Designing a small binder for a DUF3108 domain-containing protein

What can a small protein hold on to here? The most distinctive residue of this site is a phenylalanine, set in a loop among isoleucines: a greasy, aromatic patch with lysines and tryptophans nearby. It belongs to the target, a DUF3108 domain-containing protein from a Burkholderiales bacterium. The structures and the effects on binding described here all come from computer prediction; none has been measured in a laboratory.

Target sequence: MNTLISRTCIALACAAAFCQTAQADVAPPRVEAPLPTAVGSRFSYVDGAFLLKCNRWEVKEVANSSGLTVSKCGENTMYVTADAMNPVKAVNEDGKTVASFTPFYPDLNFPLFVGKKWTGKYKGQKGIQKWTSEVNCESAAFESVTTKAGKVDAFRIECKDNWDAGIIFINGTKQSTRWYAPSVGLIVKSINEDSEWNIEVAGADWK

Starting binder sequence: SRRVTAILRELLESMEEILEEARENGSDEPEKLAALAALAEKVRAALANDGDEDDVEDVQRSFKETGFGNM

Here is the predicted structure of the unmutated complex.
């Protein structure tokens, strides 16, 4: 009666648990550094990036004397940190800085793995608007995300930006989500409370 | 109250610093500057009329409407 069923159930339960463990647990990756970048690498956005309305970008400098990687789209210029691809500055076709983050916006912090948390501080400027921020981010999951370029696996990184305009009572908190795809080497999608900051990658060709 | 007056004065001082910096350096955001100047005039009016907590709240809301909130 129960003894035979109990032994069989225990054996099947152990095998099932063992099989479920083996099937379910492809560990999320640990990514030590951004994908290597070379001059001439190309990437594109669906509808601009960093307040620049230009889509097809080419890397022009890698790890210059200021530690920045520089990309251009026509006369528009984008500056990111070479070690993490974190935004520093966006310059439009008229030579005007449309956004800047000093030392950088901490979108990414390598090594990346699910559960990593980090804090960054920066001074931001967008035209006459200036602020200081403390940003708290977490790499919350490694998951499939659908973009215009297709499905890719990405870290979902959730950030809370506590900003202060340096004006009494003019402060607040904003949340944002970005997906960093290690196989693409870019943040492929972002969602921000102010949607003008949103990005979506349409393609990439690293050399 | 004296506390509300101090807050409104500090807000006005901050707005005037931004406006003066933009005047000295030039700016290509004339609509934002006009909105900030109008807000500074609102604060001046509140100070002239012995402003209260409702005036502080109105200024804070108006800052959001002029786009001086973070990104």
């Amino acid at each position: 009666m129960n003894t035979l069923i109990s032994r069989t159930c225990i054996a099947l339960a152990c095998a099932a648990a063992f099989c479920q463990t083996a099937q379910a647990d492809v560990a999320p990756p640990r990514v030590e550094a951004p994908l290597p970048t070379a001059v001439g690498s190309r990437f594109s956005y669906v509808d601009g990036a960093f307040l620049l309305k230009c889509n097809r970008w080419e890397v022009k400098e890698v790890a210059n004397s200021s530690g920045l990687t520089v990309s251009k789209c026509g006369e528009n210029t984008m500056y990111v940190t070479a070690d993490a691809m974190n935004p520093v500055k966006a310059v439009n076709e008229d030579g005007k800085t449309v956004a800047s983050f000093t030392p950088f916006y901490p979108d990414l912090n390598f090594p990346l793995f699910v559960g990593k948390k980090w804090t960054g501080k920066y001074k931001g400027q967008k035209g006459i608007q200036k602020w200081t921020s403390e940003v708290n981010c977490e790499s919350a999951a490694f998951e499939s995300v659908t973009t215009k370029a297709g499905k890719v696996d990405a870290f979902r990184i959730e950030c809370k930006d506590n900003w202060d305009a340096g004006i009494i009572f003019i402060n607040g908190t904003k949340q944002s989500t970005r997906w960093y795809a290690p196989s693409v080497g870019l943040i492929v999608k972002s969602i921000n409370e102010d949607s003008e900051w949103n990005i979506e990658v349409a393609g990439a060709d690293w050399k | 109250s004296r506390r509300v007056t101090a807050i409104l004065r500090e807000l006005l001082e901050s707005m005037e610093e931004i406006l003066e910096e933009a005047r000295e350096n030039g700016s290509d955001e004339p609509e934002k500057l006009a909105a900030l100047a109008a807000l500074a005039e609102k604060v001046r009016a509140a100070l002239a009329n012995d402003g209260d907590e409702d005036d502080v709240e109105d200024v804070q809301r108006s800052f959001k409407e002029t786009g001086f909130g973070n990104m």

The binder has 71 residues and three helices. In the starting model, its helix 1 sets Ile7 against the target's Ile168 and Phe169, and Leu11 against Ile168. Helix 3 brings Gln60 to Phe169 and Phe63 to Ile167 and Ile170. Each design below changes the template, meaning the best design so far, and a swap is kept only if the prediction improves.

What happens with glutamine in place of Glu10? This helix 1 residue packs against the target's Ile168, a contact that makes no use of its charge. Result: the predicted effect is close to neutral, and the template stays as it is. Gln10 packs on Ile168 just as the glutamate does. The likely reason is that the two side chains are similar in size.

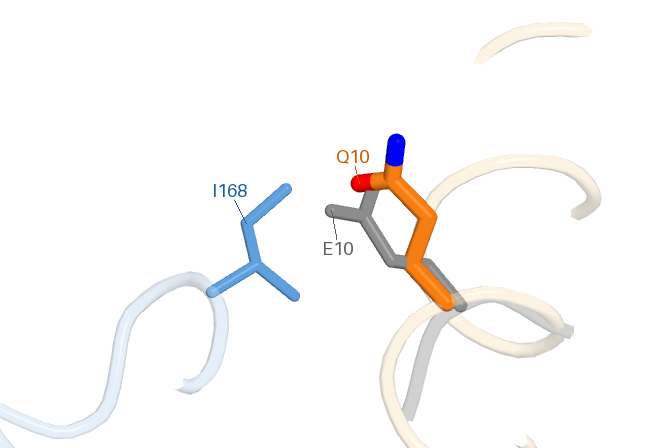
Glutamine in place of Glu10, beside the target's Ile168, with the old side chain in gray, the new one in orange and the target in blue. In every panel, a dashed line is a polar contact in that particular model; the text follows the consensus of the predictions, so the two can differ.

Now three swaps together: aspartate in place of Glu21, valine in place of Gly67 and proline in place of Gly69. Glu21, in helix 1, forms a salt bridge with the target's Lys130. The two glycines, near the binder's end, make only slight contact around Gln129. What should we expect? Result: the predicted effect is strongly positive, and all three swaps enter the template. Asp21 keeps the salt bridge. Val67 packs on Ile128, and its backbone hydrogen-bonds to Gln129, while Pro69 still makes little contact. Nearby, Phe68 shifts from Ile128 to Lys130 and Trp163. Valine perhaps helps by offering a nonpolar side chain where glycine has none, but the three swaps cannot be separated.

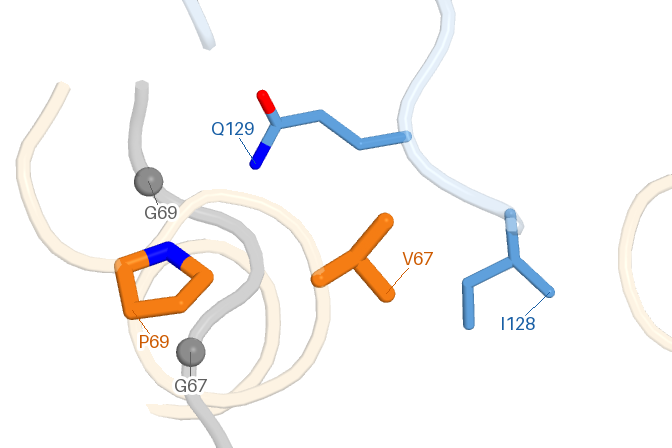
Valine in place of Gly67 and proline in place of Gly69, near the target's Ile128 and Gln129, with the old binder laid onto the new pose.

Can isoleucine stand in place of both Leu11 and Glu29? Leu11 packs on the target's Ile168. Glu29, in the loop after helix 1, packs on Ile128, and its side chain hydrogen-bonds to that residue's backbone. Result: strongly negative, as predicted, so neither swap is kept. The model no longer places the binder with confidence, so there are no new contacts to read. One possible reason is that isoleucine at position 29 cannot replace glutamate's polar contact.

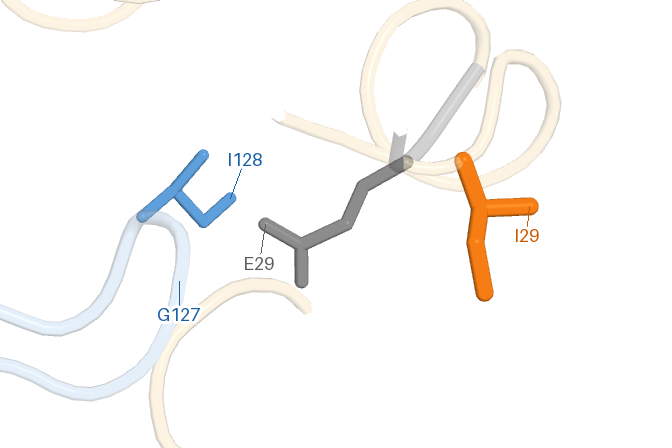
Isoleucine in place of Glu29, near the target's Gly127 and Ile128.

Consider glycine in place of Asp28, leucine in place of Lys32 and isoleucine in place of Pro69. Asp28 forms a salt bridge with the target's Lys96, Lys32 packs on Ile128, and Pro69 makes slight contact with Gln129. Does more grease pay for less charge? Result: the predicted effect is strongly negative, and the template stands. Leu32 still packs on Ile128, but Gly28 barely reaches that residue and Ile69 has no steady contact. Glu29 also loses its hold on Ile128. Losing the charge pair with Lys96 may contribute, though three swaps are mixed here.

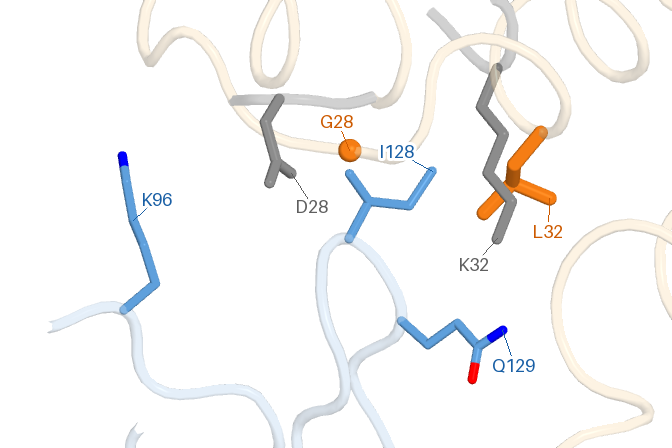
Leucine in place of Lys32 and glycine in place of Asp28, near the target's Lys96, Ile128 and Gln129.

What of tyrosine in place of Asp21, with valine in place of Glu29? Asp21 holds the salt bridge to the target's Lys130, and Glu29 holds Ile128 through packing and a hydrogen bond to its backbone. Result: a strongly negative effect is predicted, and both swaps are dropped. Tyr21 packs on Lys130 and hydrogen-bonds to Gln125, yet Val29 only grazes Ile128. Tyrosine carries no negative charge to pair with the lysine, which may matter, but the blame cannot be divided.

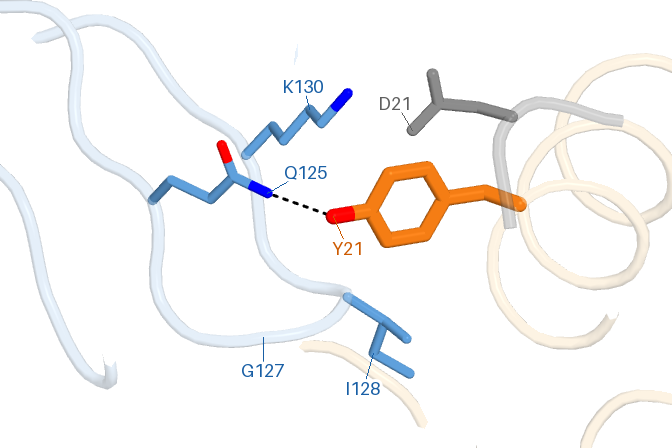
Tyrosine in place of Asp21, near the target's Gln125, Gly127, Ile128 and Lys130.

Next, a single swap: glutamate in place of Asn25. This residue, late in helix 1, has no steady contact with the target. Is there anything for a longer, charged side chain to find? Result: the predicted effect is positive, and Glu25 joins the template. It forms a salt bridge with the target's Lys130 and a hydrogen bond to Gln125. Opposite charges probably explain the gain, and no other swap clouds the reading.

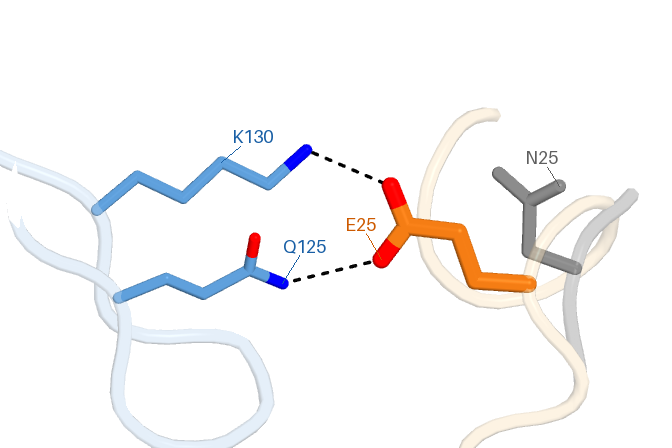
Glutamate in place of Asn25, near the target's Gln125 and Lys130.

Leucine in place of Ile18, arginine in place of Gln60 and arginine in place of Pro69: what do these do together? Ile18 packs on the target's Ile128, Gln60 on Phe169, and Pro69 touches Gln129 lightly. Result: negative, by prediction, and the template is unchanged. Arg60 still packs on Phe169, and Arg69 gains a backbone hydrogen bond to Gln129. Leu18, however, makes only slight contact with Ile128 and Ile167, and Glu29 no longer packs on Ile128. Weaker nonpolar packing around Ile128 may be the cost.

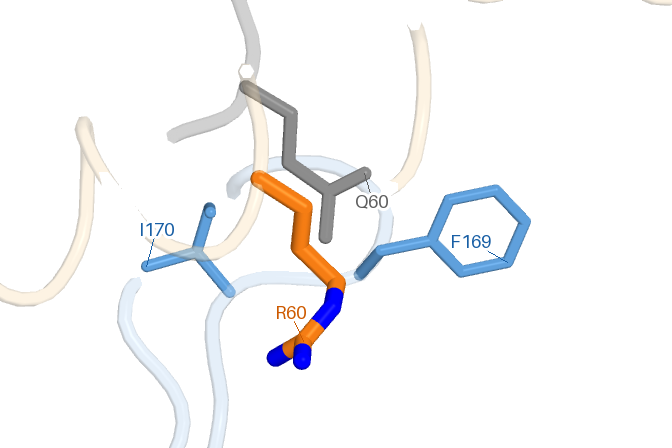
Arginine in place of Gln60, near the target's Phe169 and Ile170.

Does alanine in place of Val4 matter? Val4 lies near the start of helix 1 and has no steady contact with the target. Result: next to no predicted effect, so the template keeps its valine. Ala4 makes no steady contact either, and Ile7 now also packs on Ile168. A residue away from the interface probably has little to lose.

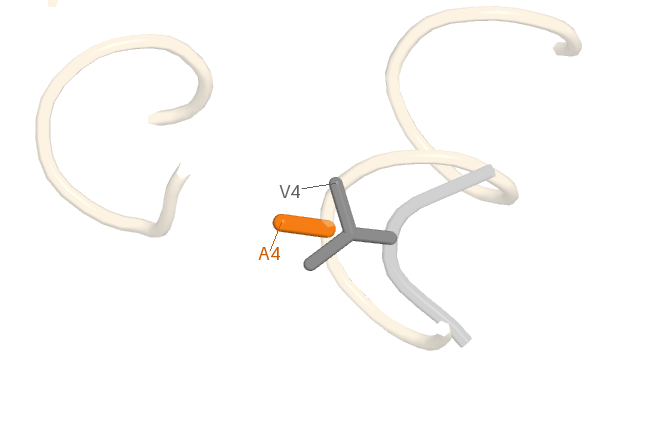
Alanine in place of Val4, with no target residue close enough to be drawn.

Try leucine in place of Gly26 and tyrosine in place of Gln60. Gly26, in the loop after helix 1, makes a backbone hydrogen bond to the target's Lys96, and Gln60 packs on Phe169. Will larger side chains hold better? Result: the predicted effect is strongly negative, and both swaps are set aside. Tyr60 packs on Phe169 and Ile170 and hydrogen-bonds to the backbone of Phe169, and Leu26 packs on Ile128. But Gly26's bond to Lys96 is gone, and so are Glu25's contacts with Gln125 and Lys130. The lost charge pairing may outweigh the added packing.

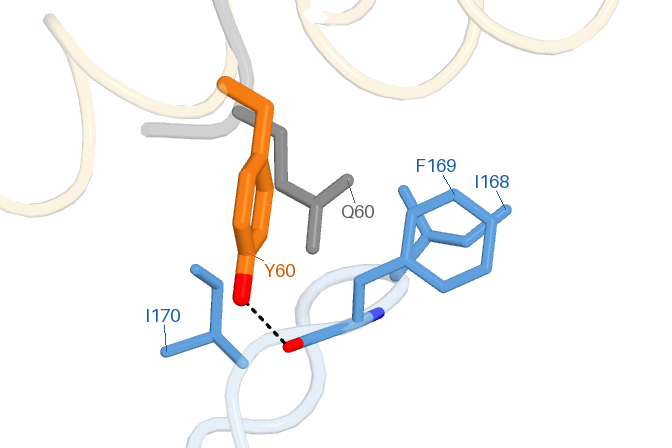
Tyrosine in place of Gln60, near the target's Ile168, Phe169 and Ile170.

What follows from leucine in place of Glu29, phenylalanine in place of Leu33 and isoleucine in place of Phe68? Glu29 and Leu33 both meet the target's Ile128. Phe68 packs on a wide group: Gln129, Lys130, Trp163, Ala165, Ile167 and Ile170. Result: strongly negative in the prediction, with the template untouched. The binder again has no confident placement, so the new contacts cannot be read. Isoleucine lacks the aromatic ring of Phe68, one plausible reason among three swaps.

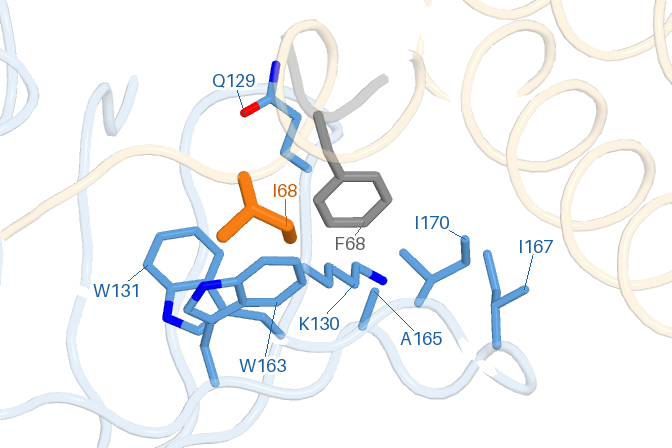
Isoleucine in place of Phe68, near the target's Gln129, Lys130, Trp131, Trp163, Ala165, Ile167 and Ile170.

Now tyrosine in place of that same Phe68, with leucine in place of Phe63. Phe63, in helix 3, packs on the target's Ile167 and Ile170. Which way does this go? Result: the predicted effect is positive, and both swaps enter the template. Tyr68 keeps most of the packing, losing only Ile167, and gains a hydrogen bond to the backbone of Lys130. Leu63 keeps Ile170 alone. Tyrosine may suit this spot by being both aromatic and partly polar, though the pair was tested together.

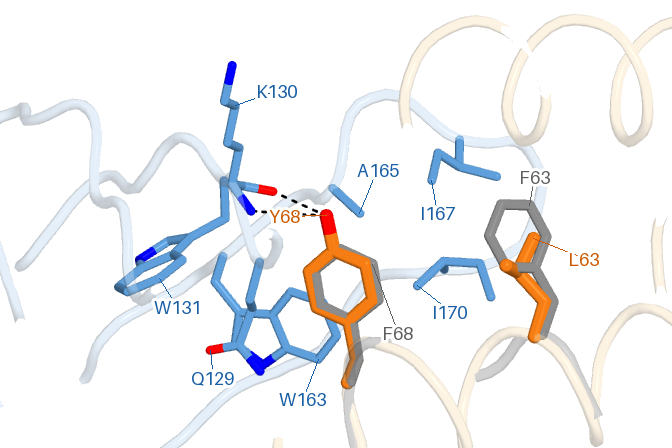
Tyrosine in place of Phe68 and leucine in place of Phe63, near the target's Gln129, Lys130, Trp131, Trp163, Ala165, Ile167 and Ile170.

Is the charge at position 25 needed? Methionine in place of Glu25 puts that to the test, removing the partner of the target's Lys130 and Gln125. Result: a strongly negative predicted effect, so the glutamate stays. Met25 barely touches Gln125, although Asp28 picks up a salt bridge with Lys96. Methionine has no charge to offer Lys130, which is the likely reason.

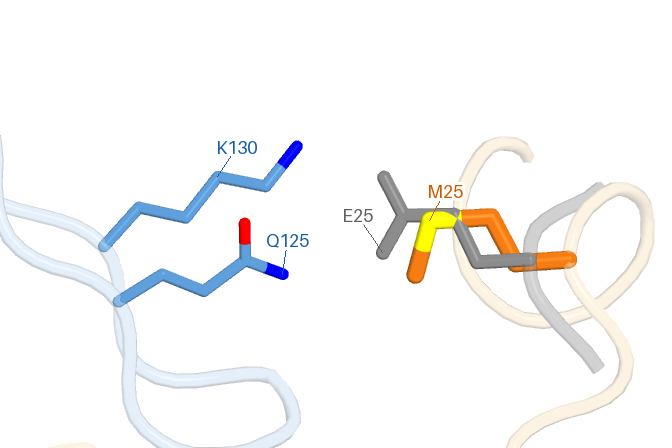
Methionine in place of Glu25, near the target's Gln125 and Lys130.

How much of Gln60 is useful? Alanine in place of Gln60 trims the side chain that packs on the target's Phe169. Result: the predicted effect is roughly nil, and the template keeps glutamine. Ala60 still packs on Phe169, so a small nonpolar side chain seems to be enough here.

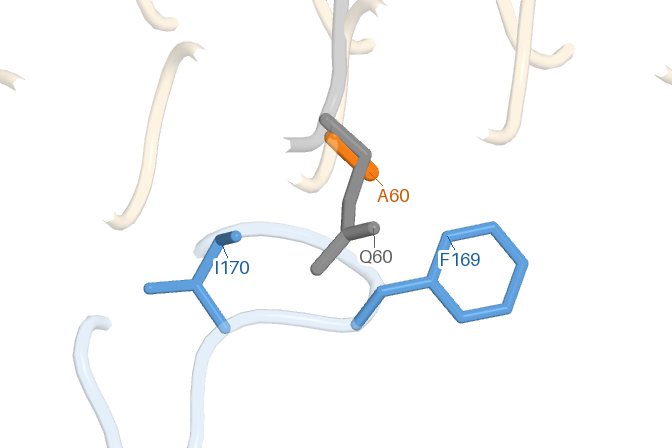
Alanine in place of Gln60, near the target's Phe169 and Ile170.

Isoleucine in place of Leu11, glutamine in place of Asp28 and histidine in place of Asn70 come next. The old residues pack on the target's Ile168, Lys96 and Asp194 in turn. Can all three be exchanged? Result: negative, the model predicts, and none is carried forward. Each new residue packs on the same target residue as the old one, so the contacts do not explain the drop.

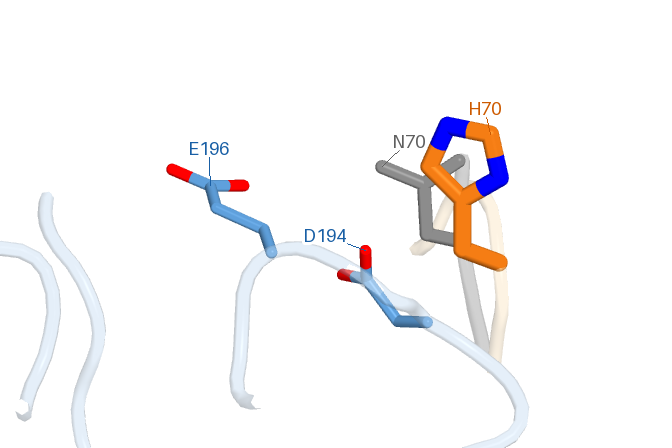
Histidine in place of Asn70, near the target's Asp194 and Glu196.

What if glutamine in place of Glu10 returns, now with arginine in place of Ala22? Glu10 packs on the target's Ile168, and Ala22 makes slight contact with Ile128. Result: the predicted effect is strongly negative, and the template holds. Gln10 packs as before. Arg22 gains packing on Ile128 and Lys130 and a hydrogen bond to the backbone of Ile128, but its positive charge sits close to that of Lys130. Repulsion between like charges is a plausible cause.

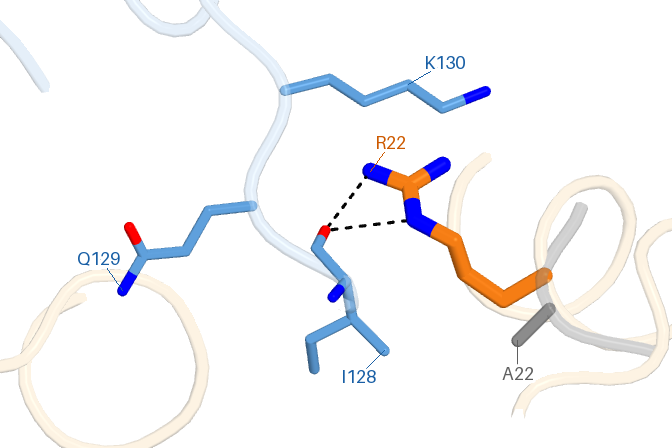
Arginine in place of Ala22, near the target's Ile128, Gln129 and Lys130.

Can helix 1 take tyrosine in place of Ser14, with lysine in place of Gly26? Ser14 packs on the target's Ile167, and Gly26 makes its backbone hydrogen bond to Lys96. Result: negative, on prediction, and both swaps are dropped. Tyr14 packs on Ala165 and Ile167 and hydrogen-bonds to the backbone of Ala165, and Lys26 keeps the bond to Lys96. Meanwhile, Ile7 loses Phe169, and both Glu10 and Leu11 lose Ile168. The bulk of tyrosine may disturb its neighbors.

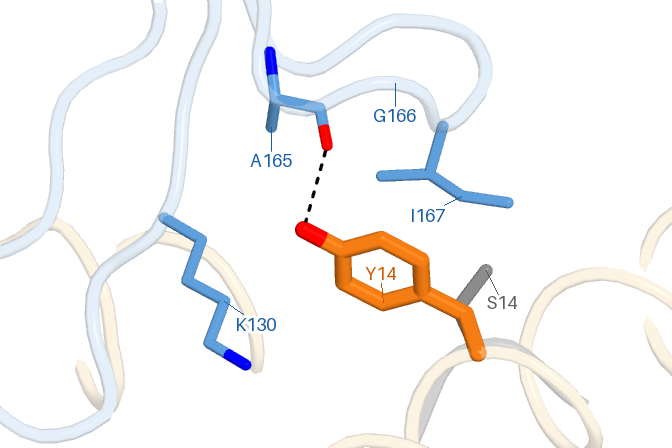
Tyrosine in place of Ser14, near the target's Lys130, Ala165, Gly166 and Ile167.

Finally, glutamate in place of Asp28 and histidine in place of Glu29. Asp28 packs on the target's Lys96, while Glu29 packs on Ile128 and hydrogen-bonds to its backbone. Are these close enough substitutes? Result: the predicted effect is strongly negative, and the template is left alone. Glu28 still packs on Lys96, but His29 only grazes Gly127 and Ile128. The lost polar contact at position 29 may be the reason, though the swaps were made together.

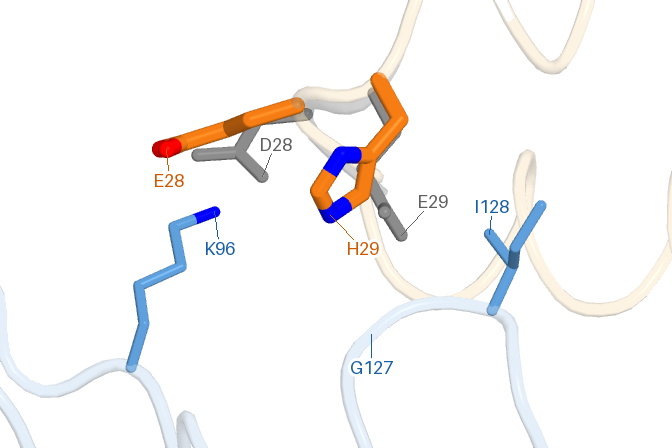
Histidine in place of Glu29 and glutamate in place of Asp28, near the target's Lys96, Gly127 and Ile128.

The best design is therefore the template carrying Asp21, Glu25, Leu63, Val67, Tyr68 and Pro69. Its predicted gain over the starting binder is large.

Final binder sequence: SRRVTAILRELLESMEEILEDAREEGSDEPEKLAALAALAEKVRAALANDGDEDDVEDVQRSLKETVYPNM

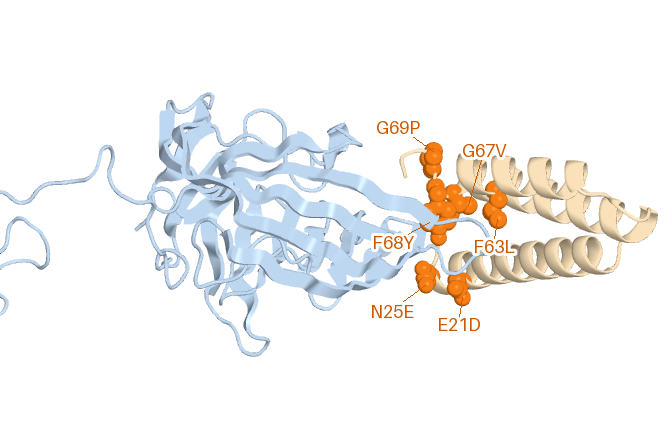
The whole final complex, with the target in pale blue, the binder in pale orange and the side chains that differ from the start as orange spheres.

So what does this target want from a binder? The predictions favor a negative charge facing the target's Lys130. At binder position 25 the evidence is clean, since glutamate helps and methionine hurts when each is swapped alone. Asp21 serves the same lysine, though tyrosine there was tried only alongside another swap. Position 68 appears to want an aromatic side chain, with tyrosine favored, again from combined swaps. Glu29 looks worth keeping for its hold on Ile128: isoleucine, valine, leucine and histidine all appear in strongly negative designs, but never alone. Nonpolar side chains at positions 7, 11 and 63 cover the isoleucines and Phe169, while position 60 tolerates alanine. Gly26 and Asp28, near Lys96, are best left alone, as every design that changes them is predicted to be worse, always with other swaps present. What to avoid, then, is added positive charge beside Lys130, and trading polar contacts for grease.